Client: The target is a post-transcriptional regulator from Traorella, possibly just one domain of it: MDSKLQHQIELAIAIKTSQLQRCDLKSITEQHVRDTLYGSVWKNRPPKTFSKAVDDIFKITVNEIVAYLSSQAIILGGQMDESELDALIGEYSW

The starting antibody Fv, numbered sequentially along each chain, is: VH: EVQLVQSGAEVKKPGASVKVSCKASGYTSNSLKNYWVRQAPGQGLEWIGEILIVIGDINFNEKFKSRATLTVDTSTSTAYLELSSLRSEDTAVYYCARNASMEYWGQGTLVTVSS VL: DIQMTQSPSSLSASVGDRVTITCKASQNINNRLAWFQQKPGKAPKGLIYSASKLLSGVPSRFSGSGSGTDFTLTISSLQPEDFATYYCQQRYSYPRTFGQGTKVEIK

This is the structural model for those sequences.
Amino acid sequence: MDSKLQHQIELAIAIKTSQLQRCDLKSITEQHVRDTLYGSVWKNRPPKTFSKAVDDIFKITVNEIVAYLSSQAIILGGQMDESELDALIGEYSW
Amino acid sequence: EVQLVQSGAEVKKPGASVKVSCKASGYTSNSLKNYWVRQAPGQGLEWIGEILIVIGDINFNEKFKSRATLTVDTSTSTAYLELSSLRSEDTAVYYCARNASMEYWGQGTLVTVSS
Amino acid sequence: DIQMTQSPSSLSASVGDRVTITCKASQNINNRLAWFQQKPGKAPKGLIYSASKLLSGVPSRFSGSGSGTDFTLTISSLQPEDFATYYCQQRYSYPRTFGQGTKVEIK
Repeated sequence: MDSKLQHQIELAIAIKTSQLQRCDLKSITEQHVRDTLYGSVWKNRPPKTFSKAVDDIFKITVNEIVAYLSSQAIILGGQMDESELDALIGEYSW
Repeated sequence: EVQLVQSGAEVKKPGASVKVSCKASGYTSNSLKNYWVRQAPGQGLEWIGEILIVIGDINFNEKFKSRATLTVDTSTSTAYLELSSLRSEDTAVYYCARNASMEYWGQGTLVTVSS
Repeated sequence: DIQMTQSPSSLSASVGDRVTITCKASQNINNRLAWFQQKPGKAPKGLIYSASKLLSGVPSRFSGSGSGTDFTLTISSLQPEDFATYYCQQRYSYPRTFGQGTKVEIK
């Protein structure tokens, strides 16, 4: 609702995206981060406060982004391949 | 069952380019990663590069980086490796692989580079 | 680059034998190691990921172990279809690197 708070959330996403690009995967976009937040992190656990929302944004890991986007690709393309997702998560969790 | 079908054998002259295709069917038609590996006659495996498809993150072996291009057409589930400025030492079987940790492999594409 | 050294380079074994192949990394790769099997004239196929996890459809006689720099692939009871060349690959850092291979021949 509050457009100033939404703007601040988008700014936090942009900052986190820049951090992930520098430190992890250069090809990550703000949309990748946004999709993971709204589609996974916040889907059934919307943040109750702005402080919680910002904390969630900065705690997001490349592992979570890759896992979410990969699971969506499997769901949209066919049956879930649990071993593919497990192996992929392992590559990005350390 | 996952099937990876690669384009047919190629004979090229030094300096030419080759584009190898790899079409996936079955449960990995939306698979997460695509990899390229080659094997010179009688030799071991050499990693060329890979793409994390959902993000488009591409990484190459530095040896090939200046002359290799890796693309994926998700609408056809087809990955492509293009290698330019071919030399005789590029003669090898080129494999694509899919899924995490290279679970599934194509049948290979022999590229022969000779004068 | 992380170098992967396999031992032995080749071995001969009989059906029913327990076969162990080792792979040593030049630096710590945590558990980011995969094993592959390649039969003569065929494409490789995946066996194991994350050092010890079997890929789907791989017989339970195959197992992997290790972490850090020292890894093993074990075939508990060698079958005729198991003679092949086996490769390890590290997936800890770029570039991904393979071991030189271990050829398992039937005696």

Consultant: Every structure and effect here comes from comparing computed models, not from measurement.

Client: What does heavy Ile55→Trp + light Arg91→Tyr do to binding?

Consultant: The predicted effect is negative. Heavy Ile55, in CDR-H2, rests against target Ser27, Ile28, His32 and Leu69, while light Arg91 forms a salt bridge with target Glu91. The mutant has no reliable placement. Tryptophan may be too bulky, and tyrosine gives up the charge pairing, so either could be responsible.

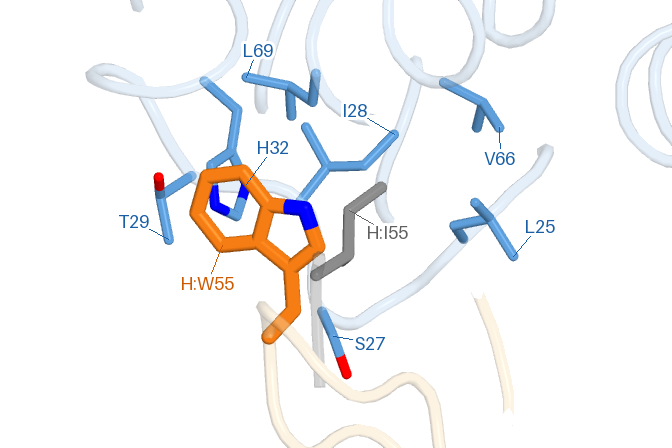
Heavy Ile55→Trp on the earlier pose near target Ser27, Ile28, His32 and Leu69, with the old side chain gray, the new one orange and the target blue. Dashes in these pictures mark polar contacts in a single prediction; some don't hold up in repeat predictions, and the text doesn't count them.

Client: Does heavy Leu52→Gln + heavy Ile55→Ala bind better or worse than the current lead?

Consultant: Worse, by prediction. Heavy Leu52 lies against a hydrophobic patch of target Val66, Leu88 and Tyr92. Glutamine brings a polar group there, while alanine removes most of the heavy Ile55 side chain. Both plausibly weaken nonpolar packing, and no convincing complex emerges.

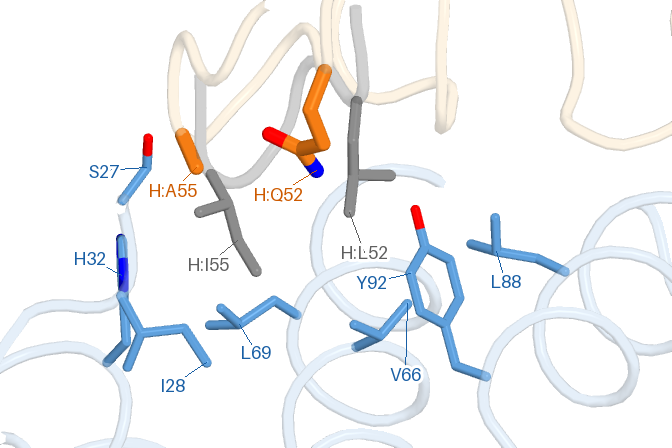
Heavy Leu52→Gln + heavy Ile55→Ala on the earlier pose, with target Ile28, Val66, Leu88 and Tyr92.

Client: If we make heavy Tyr27→Asn + heavy Ile55→Leu, do we lose affinity?

Consultant: Yes, predicted affinity falls. Heavy Tyr27 leans on target Gln79, which the shorter asparagine may not reach. Leucine keeps the size of heavy Ile55 but branches differently. The mutant's position is too uncertain to show which matters.

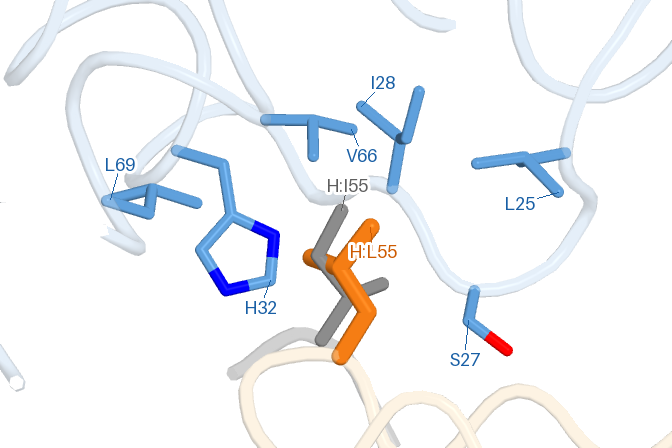
Heavy Ile55→Leu with target Ser27, Ile28, His32 and Leu69.

Client: How does heavy Asp57→Glu affect recognition of the target?

Consultant: Modelled recognition suffers. Heavy Asp57 touches and hydrogen-bonds to target Ser27, in a loop. Glutamate keeps the charge and adds one carbon, yet the complex cannot be placed dependably. Its reach may be unsuitable in this background, though the contacts don't establish that.

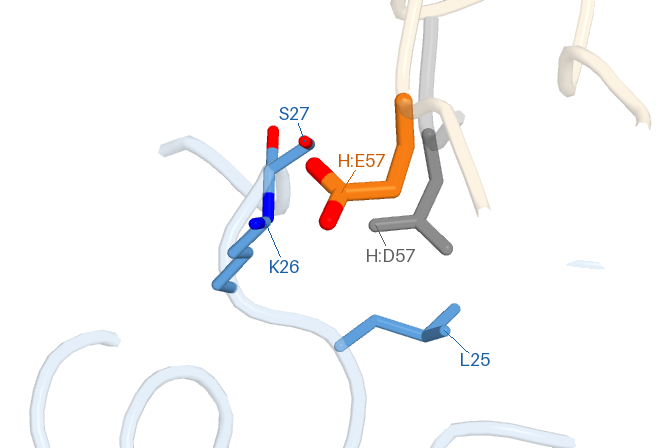
Heavy Asp57→Glu on the earlier pose, beside target Leu25, Lys26 and Ser27.

Client: Would I regret ordering heavy Leu32→Ile + heavy Val54→Leu?

Consultant: Probably; binding is expected to worsen. Heavy Leu32, in CDR-H1, nestles among target Ser70, Ile74, Glu84 and Leu88, and its backbone hydrogen-bonds to that glutamate. Heavy Val54 meets target Leu69. Both substitutions stay hydrophobic but the binding mode becomes uncertain, suggesting that shape matters at one or both sites.

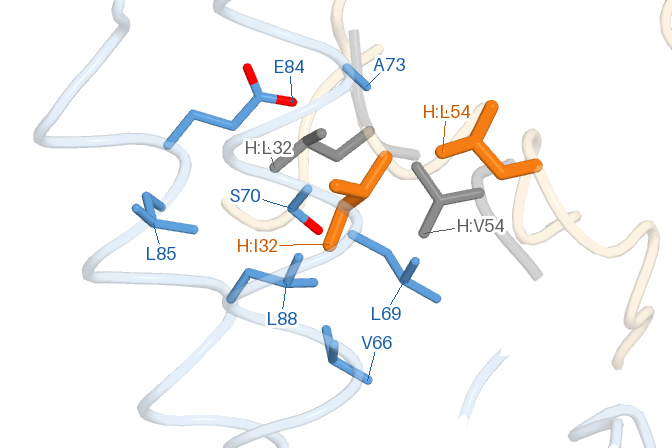
Heavy Leu32→Ile + heavy Val54→Leu on the earlier pose, with target Leu69, Ser70, Glu84 and Leu88.

Client: Is heavy Asp57→Arg + heavy Asn99→Val worth pursuing?

Consultant: No, it is predicted to bind worse, with no trustworthy arrangement on the target. Arginine puts a long, positive side chain where an acid hydrogen-bonds to target Ser27. Valine removes the amide through which heavy Asn99, in CDR-H3, bonds to target Asp81. Either could hurt.

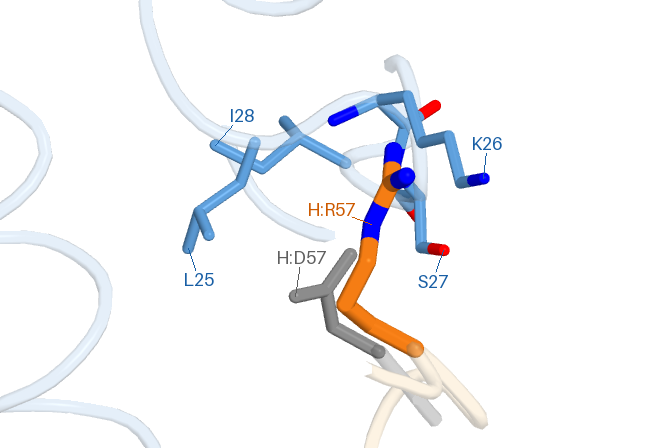
Heavy Asp57→Arg on the earlier pose, near target Leu25, Lys26, Ser27 and Ile28.

Client: What's the effect of heavy Leu32→Ser + heavy Ile55→Phe?

Consultant: Negative, in the model. Serine is too small and polar to reproduce leucine's packing with target Ile74 and Leu88, and phenylalanine may crowd target Ile28 and His32. Those are inferences, since the mutant's own contacts are unresolved.

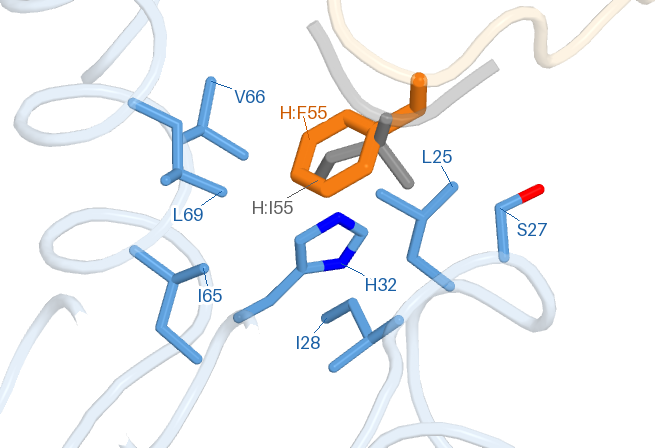
Heavy Ile55→Phe with target Ile28, His32, Val66 and Leu69.

Client: Is heavy Asn99→Val alone better or worse than the current lead?

Consultant: Worse; predicted binding drops. Asparagine bonds to target Asp81 and lies against target Glu84, and valine's side chain can donate no hydrogen bond to either acid. This substitution alone leaves the complex in doubt, so the site probably prefers a polar residue.

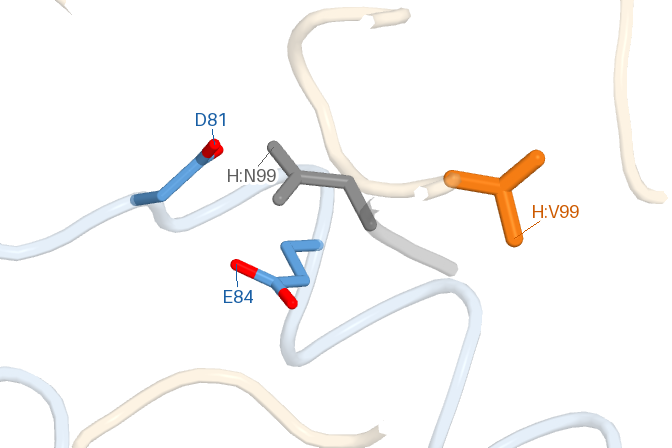
Heavy Asn99→Val on the earlier pose, with target Asp81 and Glu84.

Client: Do we lose affinity with heavy Ser29→Asn?

Consultant: No, predicted affinity is about the same. Neither side chain makes a lasting contact with the target. The backbone of heavy Ile58 gains a hydrogen bond to target Lys26, without evident benefit. The starting design remains the current lead.

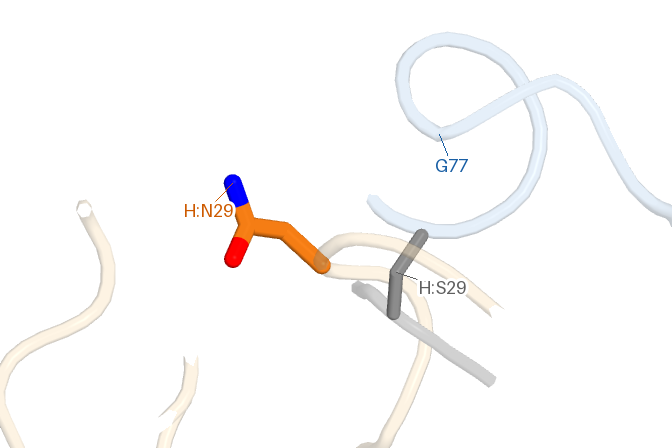
Heavy Ser29→Asn near target Gly77.

Client: What happens to recognition with heavy Asn30→Thr + heavy Glu103→Lys?

Consultant: Predicted recognition improves, and this mutant becomes the current lead. Heavy Asn30 touches target Gly77, whereas threonine, with its methyl group, settles against target Ala73 and Ile74. Heavy Glu103 sits near target Asp81, negative against negative; lysine removes that pairing, though it only grazes target Glu84.

New hydrogen bonds join heavy Lys33 to target Tyr92, heavy Tyr35 to target Glu91, and heavy Asp57 to the backbone of target Ser27. Heavy Leu32 loses target Ile74 and Glu84. Better packing and less repulsion are both plausible causes, and their shares can't be separated.

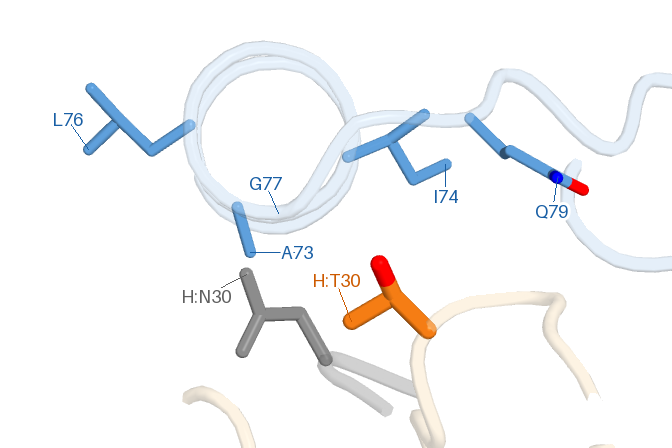
Heavy Asn30→Thr with target Ala73, Ile74 and Gly77.

Client: Is heavy Glu50→His + heavy Leu52→Ile something I'd regret ordering?

Consultant: Probably; predicted binding is far worse than the current lead's, with no settled binding mode. Heavy Glu50 lies near target Glu91, so removing its charge looks attractive. But it may help position the positive binder residues around that acid, or isoleucine may spoil the fit of heavy Leu52 against target Tyr92.

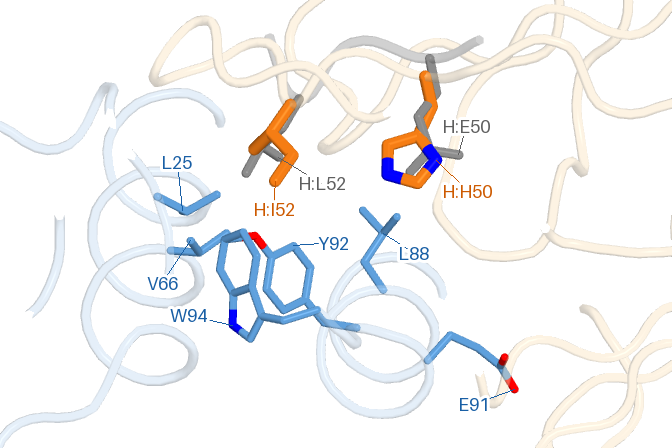
Heavy Glu50→His + heavy Leu52→Ile with target Leu88, Glu91 and Tyr92.

Client: Is there a case for pursuing heavy Leu32→Tyr + heavy Gly56→Gln?

Consultant: No, it is expected to bind far worse. In the current lead, heavy Leu32 fits against target Ser70 and Leu88, while heavy Gly56 just brushes target Ser27. Both substitutions add bulk and might crowd the interface, but the mutant cannot be positioned well enough to tell.

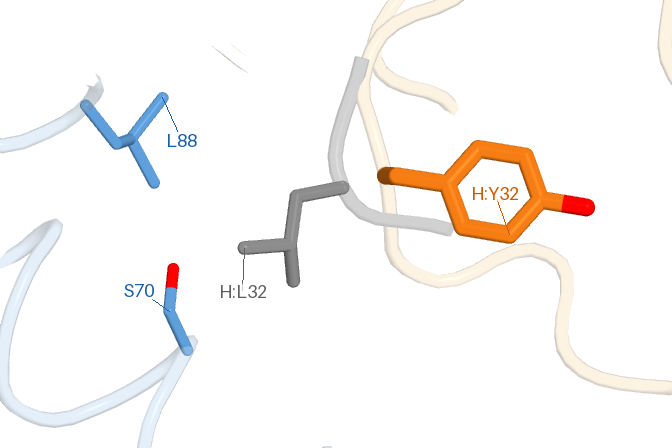
Heavy Leu32→Tyr on the earlier pose, with target Ser70 and Leu88.

Client: What effect does heavy Ser29→Thr + heavy Gly56→Tyr have?

Consultant: Roughly neutral, as computed, so the current lead stays. Heavy Ser29 now hydrogen-bonds to target Asp81, while threonine only skims that residue and target Gln79. Tyrosine, like glycine, hardly meets target Ser27. Heavy Ile55 trades target Ile28 and Leu69 for Leu25, which heavy Asp57 releases. Bulk is tolerated at heavy 56, pointing suspicion in the previous mutant toward heavy Leu32→Tyr, without proving it.

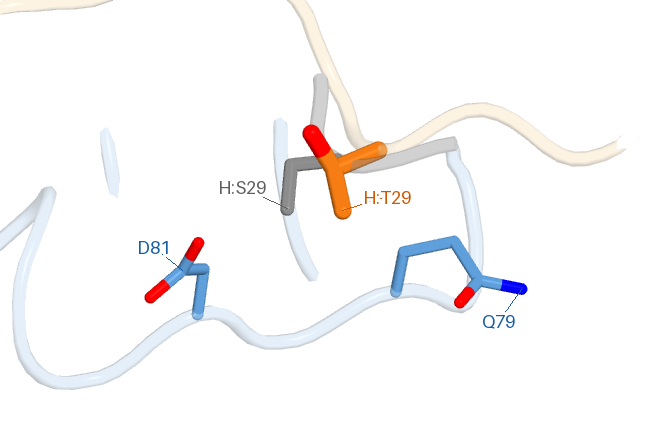
Heavy Ser29→Thr with target Gln79 and Asp81.

Client: Does heavy Ser101→Gly + light Arg96→Lys bind better or worse than the current lead?

Consultant: Far better, by prediction, and it becomes the current lead. Glycine gives up serine's side-chain hydrogen bond to target Glu84 but keeps the backbone one. Light Lys96 preserves the salt bridge to target Glu91.

The gains appear elsewhere. Heavy Lys103 forms a salt bridge with target Asp81 and bonds through its backbone to target Glu84, while heavy Thr30 makes a backbone-to-backbone hydrogen bond with target Gln79. Glycine may let CDR-H3 settle closer, or lysine may fit better in CDR-L3; neither earns the credit alone.

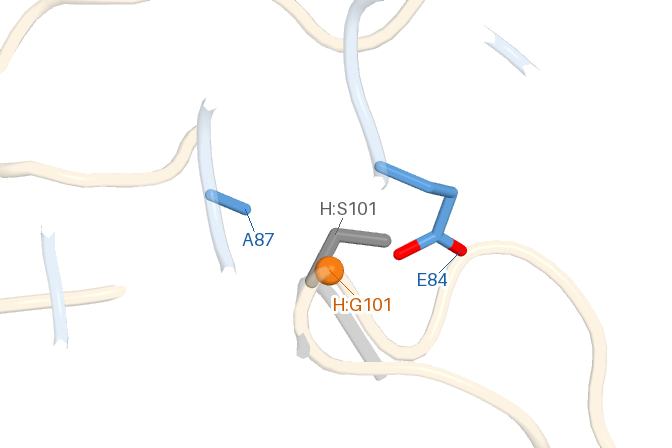
Heavy Ser101→Gly with target Glu84 and Ala87.

Client: If we make heavy Asp57→Glu in this background, do we lose affinity?

Consultant: No, we gain predicted affinity, and the substitution is kept. Like aspartate, glutamate touches target Leu25 and Ser27 and hydrogen-bonds to the serine's side chain and backbone. It also reaches the backbone of target Lys26. The same substitution hurts in the starting design, so the extra length seems useful only once the rest of the interface positions it suitably.

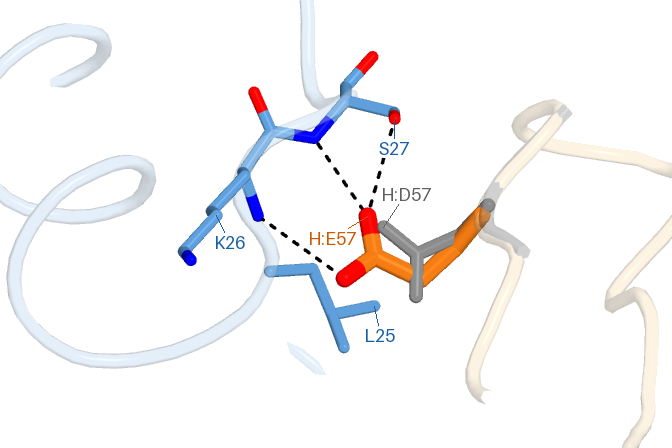
Heavy Asp57→Glu beside target Leu25, Lys26 and Ser27.

Client: Which design comes out best overall?

Consultant: That last mutant, which is predicted to bind far better than the start and has a confidently modelled interface. It carries heavy Asn30→Thr + heavy Asp57→Glu + heavy Ser101→Gly + heavy Glu103→Lys + light Arg96→Lys.

Its sequence is: VH: EVQLVQSGAEVKKPGASVKVSCKASGYTSTSLKNYWVRQAPGQGLEWIGEILIVIGEINFNEKFKSRATLTVDTSTSTAYLELSSLRSEDTAVYYCARNAGMKYWGQGTLVTVSS VL: DIQMTQSPSSLSASVGDRVTITCKASQNINNRLAWFQQKPGKAPKGLIYSASKLLSGVPSRFSGSGSGTDFTLTISSLQPEDFATYYCQQRYSYPKTFGQGTKVEIK

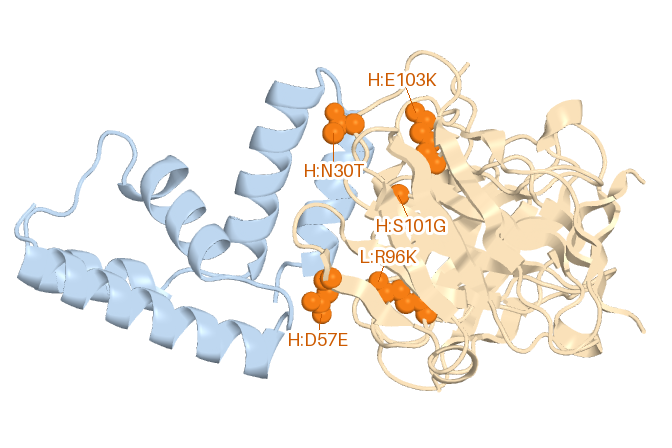
The final complex, with the target pale blue, the binder pale orange and side chains that differ from the start as orange spheres.

Client: So what does this target want from a binder?

Consultant: The predictions favor positive and hydrogen-bonding groups facing its acids. Target Glu91 pairs with heavy Lys33, light Arg91 and light Lys96, target Asp86 with light Lys53 and Tyr49, and target Asp81 with heavy Lys103. Target Glu84 takes backbone hydrogen bonds from CDR-H3, where heavy Gly101 belongs to the best combination.

They also favor closely fitted aliphatic side chains: heavy Leu32 on target Leu88, heavy Leu52 on target Tyr92, and heavy Val54 and Ile55 on target Leu69. Heavy Thr30 suits target Ala73 and Ile74. An acid at heavy 57 holds the loop around target Ser27, with glutamate preferred only in the improved background.

They argue against valine at heavy 99 and against reshaping heavy 32, 52 or 55, although those three are only ever changed alongside another substitution. The changes at heavy 29 and 56 bring no predicted gain.